# Reading a nanobody interface on Latimeria caspase 1

The target is a sequence from Latimeria caspase 1, possibly a single domain: MLDFLMDQEVLNEGEYEELKEASSSKREKALQFVDTVRKKGPKASEKFVQSILKEDPNLAQELGLDS

The starting binder is a 126-residue nanobody: QVQLVESGGGLVQPGGSLRLSCAASGSSSIVLNSGWYRQAPGKQRELVAHIILGHVIRYADSVKGRFTISRDNAKNTVYLQMNSLKPEDTAVYYCNERTSNIDPSSPYYGKVYDSWGQGTQVTVSS

Modelled complex:
Amino acid sequence: MLDFLMDQEVLNEGEYEELKEASSSKREKALQFVDTVRKKGPKASEKFVQSILKEDPNLAQELGLDS
Amino acid sequence: QVQLVESGGGLVQPGGSLRLSCAASGSSSIVLNSGWYRQAPGKQRELVAHIILGHVIRYADSVKGRFTISRDNAKNTVYLQMNSLKPEDTAVYYCNERTSNIDPSSPYYGKVYDSWGQGTQVTVSS
Repeated sequence: MLDFLMDQEVLNEGEYEELKEASSSKREKALQFVDTVRKKGPKASEKFVQSILKEDPNLAQELGLDS
Repeated sequence: QVQLVESGGGLVQPGGSLRLSCAASGSSSIVLNSGWYRQAPGKQRELVAHIILGHVIRYADSVKGRFTISRDNAKNTVYLQMNSLKPEDTAVYYCNERTSNIDPSSPYYGKVYDSWGQGTQVTVSS
């Protein structure tokens, strides 16, 4: 997921390194991504939602990001 | 924990408009999803509209172009503007929020909570 968000220009290099280091679990990591992405606006948020729905649909459903 | 209170329902003629409000109170740090669902008698609850991550808006096909969802973060309130109402829009409308927190000191840290309001009746009839 992190590499995909870098490739889609959702994350800059500093954000990538911080998120890579910050979380101990898949859910906690996704929540850290949510916090970062929502601050970047609707375009970044849309890309993140599409990414998590594709990569981990069960986690997307758990977090309420599916539609 | 978050409490949700709906208001703005009522009886309206076909073609009319209503604006629903959903005020949120309680402790929350991240709103993952805010939205509106509805349930007509004898039917399953269905999604009407929601805002994902405060930015990504989705509508049920049956309401596109007629309903508009919005959120006022300062008031912790989600709105549903319903225009061109039809008899098939008759239902109890529920607001819903899914929340979590990234602060390790929070009781919500790493947990996802799904909160529902009590519902508000919308009746579209001549």

The site covers the target's helical surfaces around Leu31 and Phe48, plus its tail from Glu62 to Ser67. The nanobody approaches with its three variable loops, CDR1, CDR2 and CDR3. Numbering runs sequentially along each chain and follows no antibody scheme.

All structures and binding effects here come from computational prediction, not from experiments. Each variant makes one change to the current lead, initially the starting binder, and is compared with it.

## The CDR3 rim and CDR1

Y109I replaces a CDR3 tyrosine that rests against target Glu28. Predicted binding is essentially unchanged, and the starting binder remains the lead. The variant cannot be placed reliably on the target, so its contacts offer no explanation.

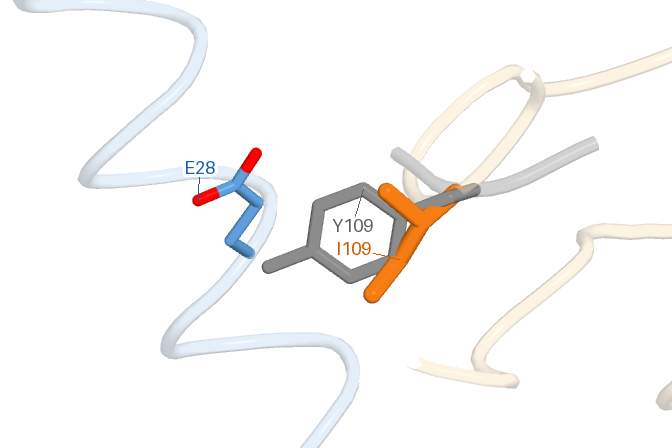
Y109I beside target Glu28, with the old side chain gray, the new one orange and target residues blue. Only one of the repeated predictions is pictured each time, with dashes for its possible hydrogen bonds; the text goes by what most predictions agree on, which may be fewer bonds.

S28I changes a CDR1 serine with no lasting hold on the target. Predicted affinity increases, making this the current lead. Ile28 is no more engaged than the serine, but binder Ile30 now reaches target Arg38, so the effect may come indirectly through loop shape.

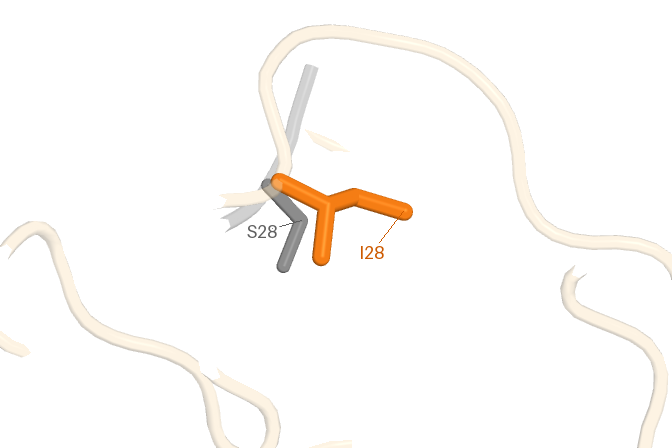
S28I, with no target residue near enough to draw.

N33W replaces a CDR1 asparagine that hydrogen-bonds to the backbone of target Gly64. The variant ranks higher and becomes the lead. Trp33 lies along target Leu65, Asp66 and Ser67, while binder Leu32 shifts from target Leu63 to Leu65. The broad ring probably buries enough of the tail to outweigh the lost hydrogen bond.

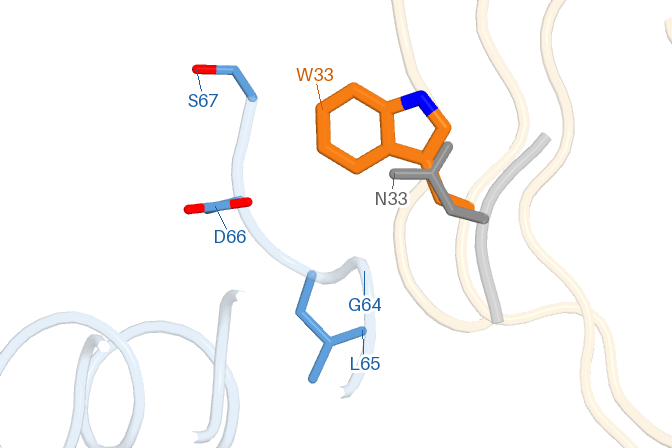
N33W with target Gly64, Leu65, Asp66 and Ser67.

## CDR3 along the Leu31 helix

I102W alters an isoleucine that touches target Leu31 and Asp35 and whose backbone hydrogen-bonds to target Gln32. Predicted affinity decreases sharply. No dependable binding geometry emerges; tryptophan may simply be too large to sit against this helix.

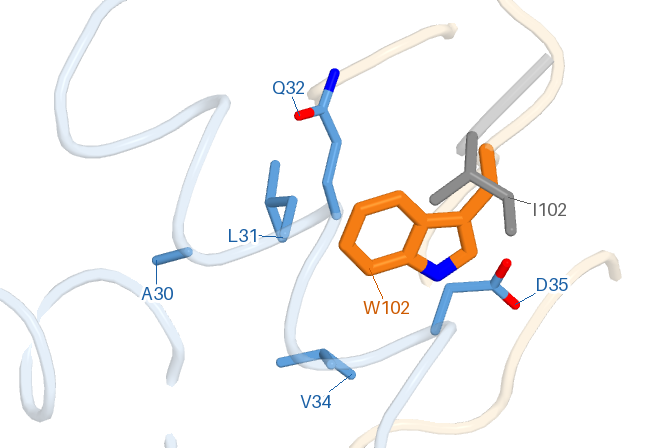
I102W with target Leu31, Gln32, Val34 and Asp35.

Y108D puts a negative charge in place of a tyrosine that makes no consistent target contact. Predicted binding stays about level, and the change is not kept. Asp108 also stays clear of the target. Binder Tyr109 gains a hydrogen bond to target Gln32 while binder Ile52 loses target Leu65, shifts that may offset each other.

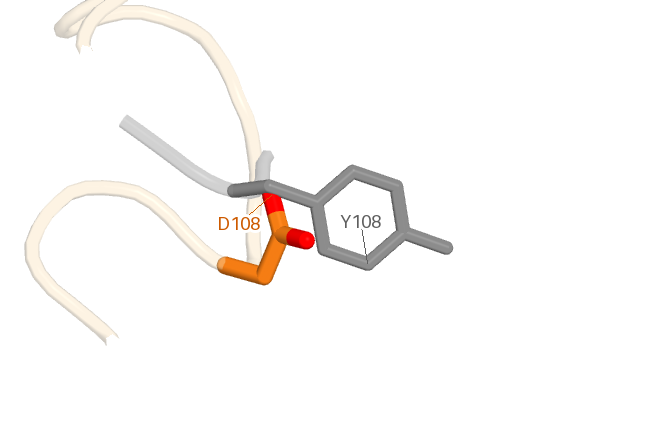
Y108D, with no target residue within drawing range.

Y109L returns to the tyrosine beside target Glu28. This variant is predicted to bind far worse. Leucine still touches Glu28, but the backbone hydrogen bonds from binder Ile102 to target Gln32 and binder Gly110 to target Arg27 disappear. Tyrosine may help position the loop in this lead, although isoleucine was neutral in the starting binder, so the ring is not a proven requirement.

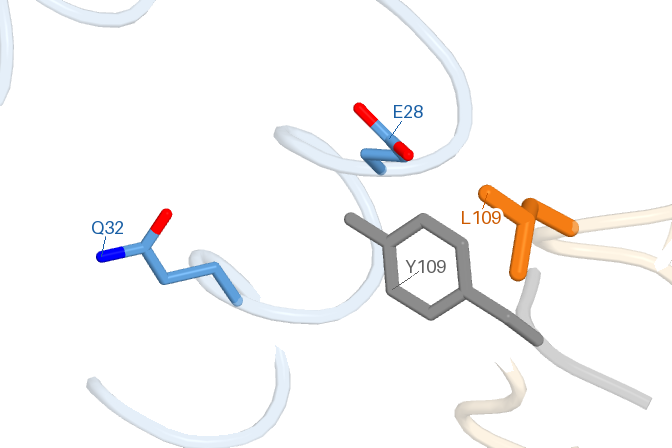
Y109L with target Glu28 and Gln32.

S100T adds a methyl group to a serine nestled against target Leu31. The change is expected to hurt badly. The modelled complex is too uncertain to read, but such a response to one methyl suggests a tight space or a loop intolerant of branching.

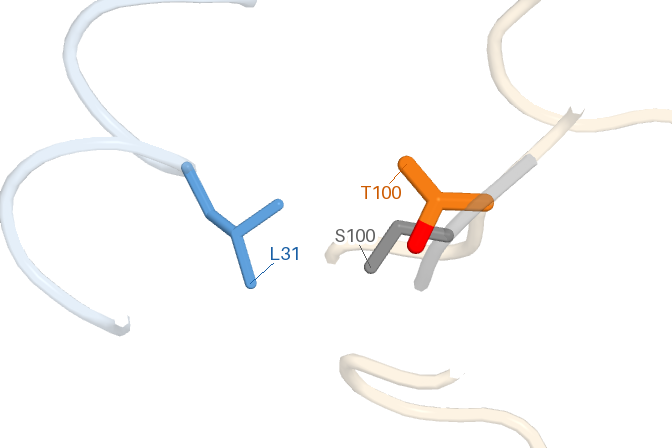
S100T beside target Leu31.

## Around target Asp35 and Leu65

I30G removes the CDR1 side chain that contacts target Asp35 and Arg38. Predicted binding is greatly reduced, and the binder has no well-defined placement. Glycine offers no side-chain surface and makes a backbone more flexible, either of which could contribute.

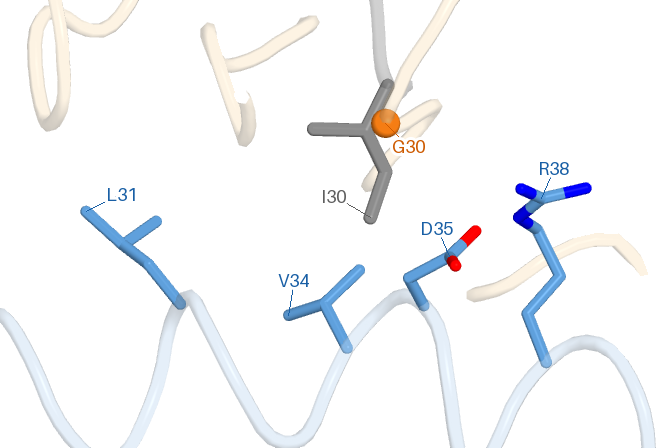
I30G with target Leu31, Val34, Asp35 and Arg38.

I30L swaps that same isoleucine, against target Asp35 and Arg38, for its isomer. Predicted binding is improved, and Leu30 joins the current lead. It retains only the Asp35 contact, so extra contact cannot explain the gain. Leucine branches farther from the backbone, which may suit the loop better.

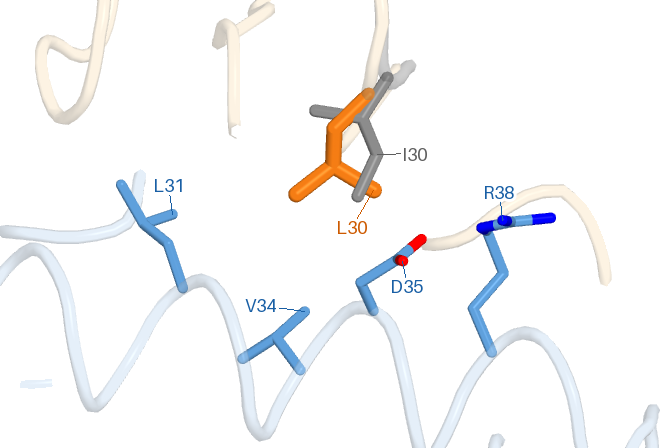
I30L with target Leu31, Val34, Asp35 and Arg38.

I102T puts a smaller, polar residue in place of the CDR3 isoleucine that meets target Leu31, Gln32 and Asp35. The variant ranks lower. Thr102 keeps the backbone hydrogen bond to Gln32 and the Asp35 contact but loses Leu31. Together with the tryptophan result, this suggests a need for a medium-sized hydrophobic group.

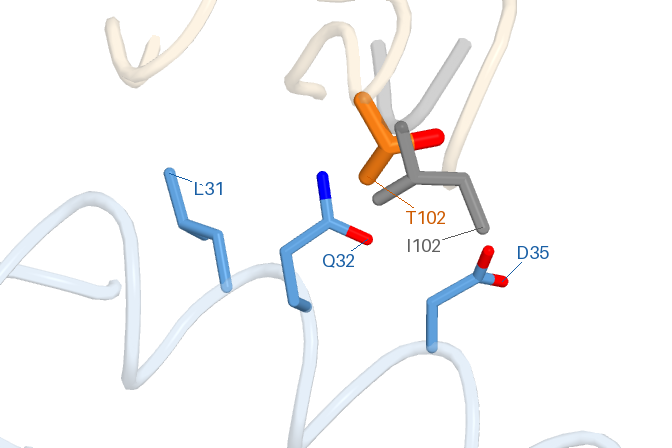
I102T with target Leu31, Gln32 and Asp35.

W33V shrinks the tryptophan lying along target Leu65, Asp66 and Ser67. Predicted affinity decreases steeply, and no trustworthy pose results. Valine presumably supplies neither the reach of tryptophan nor the hydrogen bond of the original asparagine.

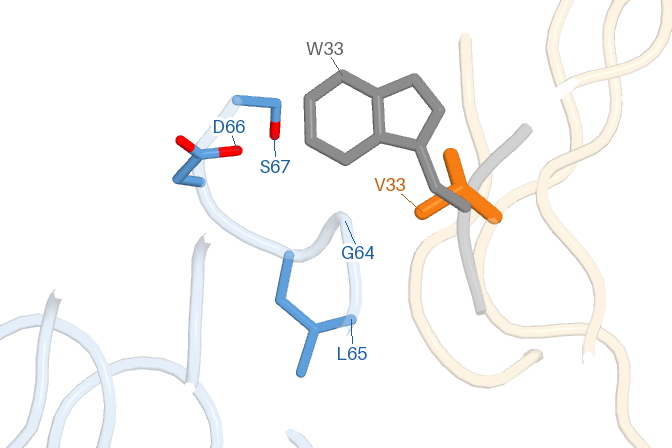
W33V with target Gly64, Leu65, Asp66 and Ser67.

L30F enlarges the leucine next to target Asp35. The variant is predicted to bind worse. Phe30 touches more of the target, namely Val34, Asp35 and Arg38, while binder Trp33 loses target Asp66 and Ser67. The rigid ring may nudge CDR1 out of position; touching more residues need not mean fitting better.

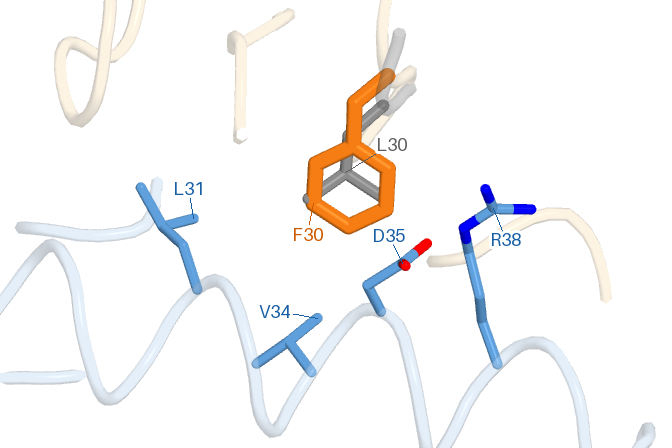
L30F with target Leu31, Val34, Asp35 and Arg38.

L32Y changes the CDR1 leucine that bridges target Leu31 and Leu65. It ranks far lower. Its position on the target is unresolved, but a large ring with a polar hydroxyl is plausibly a poor match for a hydrophobic gap between two leucines.

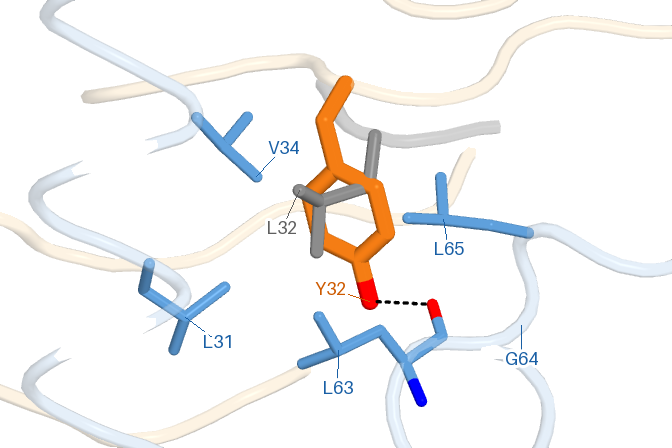
L32Y with target Leu31, Val34, Leu63, Gly64 and Leu65.

## The base of CDR3 and its CDR1 neighbours

D114N neutralizes a CDR3 aspartate that has no persistent target contact. The change is expected to help and is carried forward. Asn114 makes no regular contact either, and binder Trp33 loses target Asp66 and Ser67, so the contacts do not explain the result. Removing a negative charge may reduce repulsion from this acidic target.

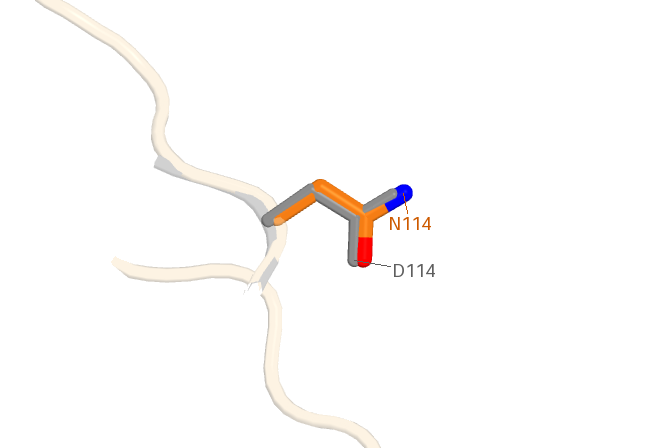
D114N, with no target residue close enough to show.

R98S shortens a CDR3 arginine that hydrogen-bonds to the backbone of target Gly64 and Asp66. Predicted binding is severely reduced, leaving no reliable complex to inspect. Serine is probably too short to reach the tail, and it also gives up a positive charge near acidic residues.

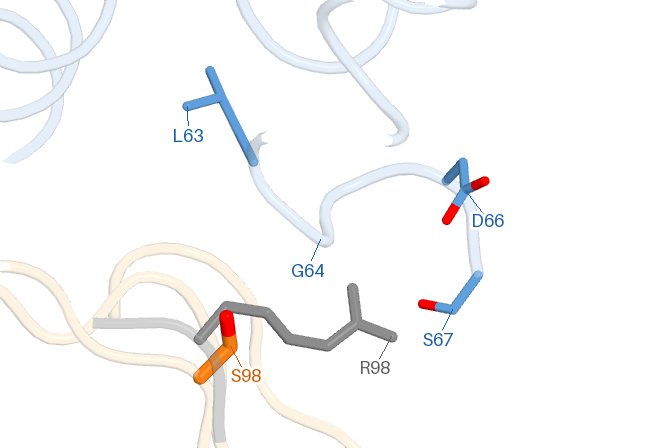
R98S with target Leu63, Gly64, Asp66 and Ser67.

L30I restores the original residue where leucine touches target Asp35. Predicted affinity decreases. Ile30 regains target Arg38, yet the preference for leucine holds with Asn114 present, again pointing to side-chain shape.

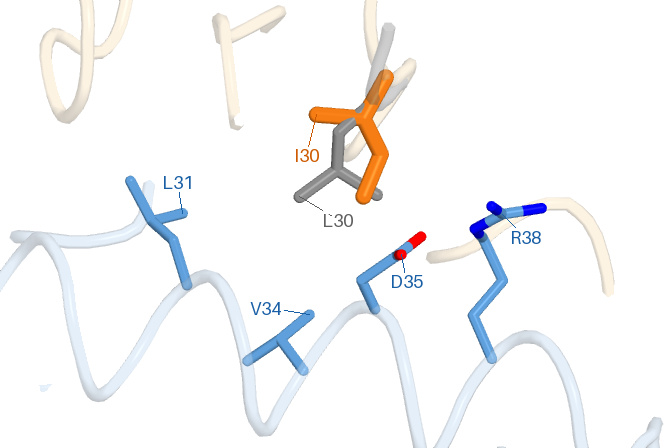
L30I with target Leu31, Val34, Asp35 and Arg38.

W33A cuts back the tryptophan, which in the current lead touches only target Leu65. The variant is predicted to bind much worse. Ala33 merely grazes target Gly64, binder Leu32 loses Leu65, and binder Ile52 and Val56 lose target Val49. The ring seems to cover Leu65 and also help seat the neighbouring residues.

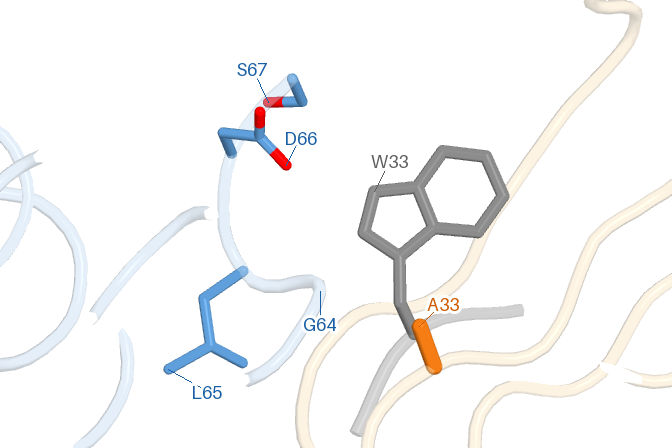
W33A with target Gly64, Leu65, Asp66 and Ser67.

## The helical faces at Leu31 and Val49

S100D introduces a charge at the CDR3 serine touching target Leu31. Predicted affinity decreases markedly, and the binding geometry is uncertain. Burying a carboxylate against leucine would be costly, but since neutral threonine also fares badly, limited room may be the shared cause.

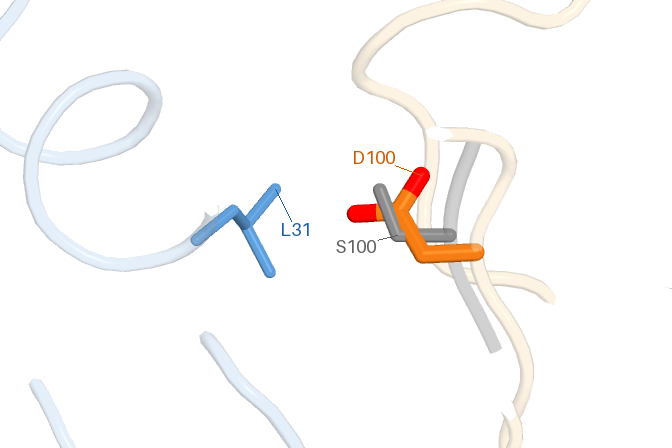
S100D beside target Leu31.

V56L lengthens a CDR2 valine that contacts target Ser45, Glu46 and Val49. The change is expected to hurt and is dropped. Leu56 keeps Glu46 and Val49 but loses Ser45, while binder Leu53 loses target Phe48 and binder Trp33 loses target Leu65. The longer side chain may lift CDR2 away from the helix.

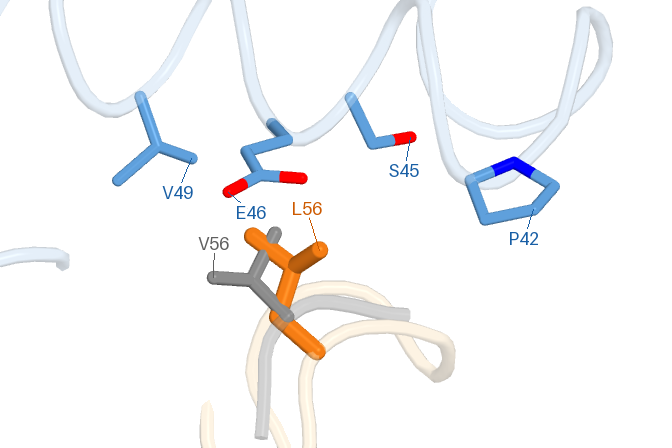
V56L with target Pro42, Ser45, Glu46 and Val49.

## What the target favors

The best design carries S28I+I30L+N33W+D114N and is predicted to bind far better than the starting nanobody, with moderate confidence in its modelled interface. Its sequence is: QVQLVESGGGLVQPGGSLRLSCAASGSISLVLWSGWYRQAPGKQRELVAHIILGHVIRYADSVKGRFTISRDNAKNTVYLQMNSLKPEDTAVYYCNERTSNIDPSSPYYGKVYNSWGQGTQVTVSS

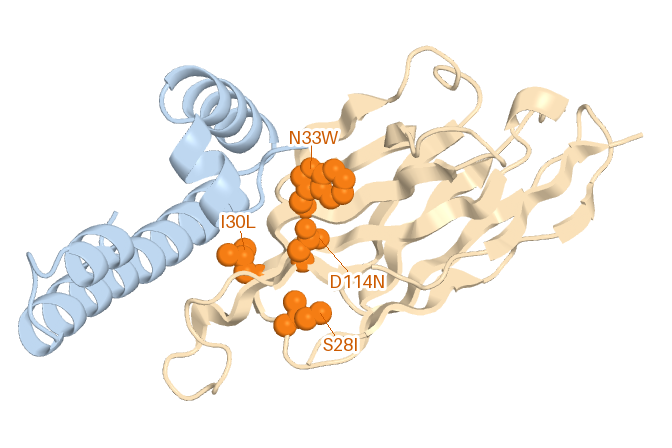
The final complex, with the target pale blue, the binder pale orange and side chains that differ from the start as orange spheres.

The predictions favor closely fitted hydrophobic cover over target Leu31 and Leu65. On the binder, that means leucine at 32 between them, a broad tryptophan at 33 over Leu65, and small Ser100 and medium-sized Ile102 against Leu31. Beside target Asp35, leucine is the best of the residues tried at 30.

In CDR2, compact Val56 suits the helix at target Ser45 and Val49. Binder Ile52, Leu53 and His55 add contacts, and binder Arg58 forms a salt bridge with target Glu46, though none of these four was varied. The predictions also favor keeping the long, hydrogen-bonding Arg98 for the target's tail, and Tyr109 over leucine beside target Glu28. Away from direct contact, they prefer isoleucine at 28 and neutral asparagine at 114.

They argue against large aromatic rings at binder positions 30, 32 and 102, and against enlarging 56 or 100. Cutting back 30, 33, 98 or 102 is likewise expected to weaken binding.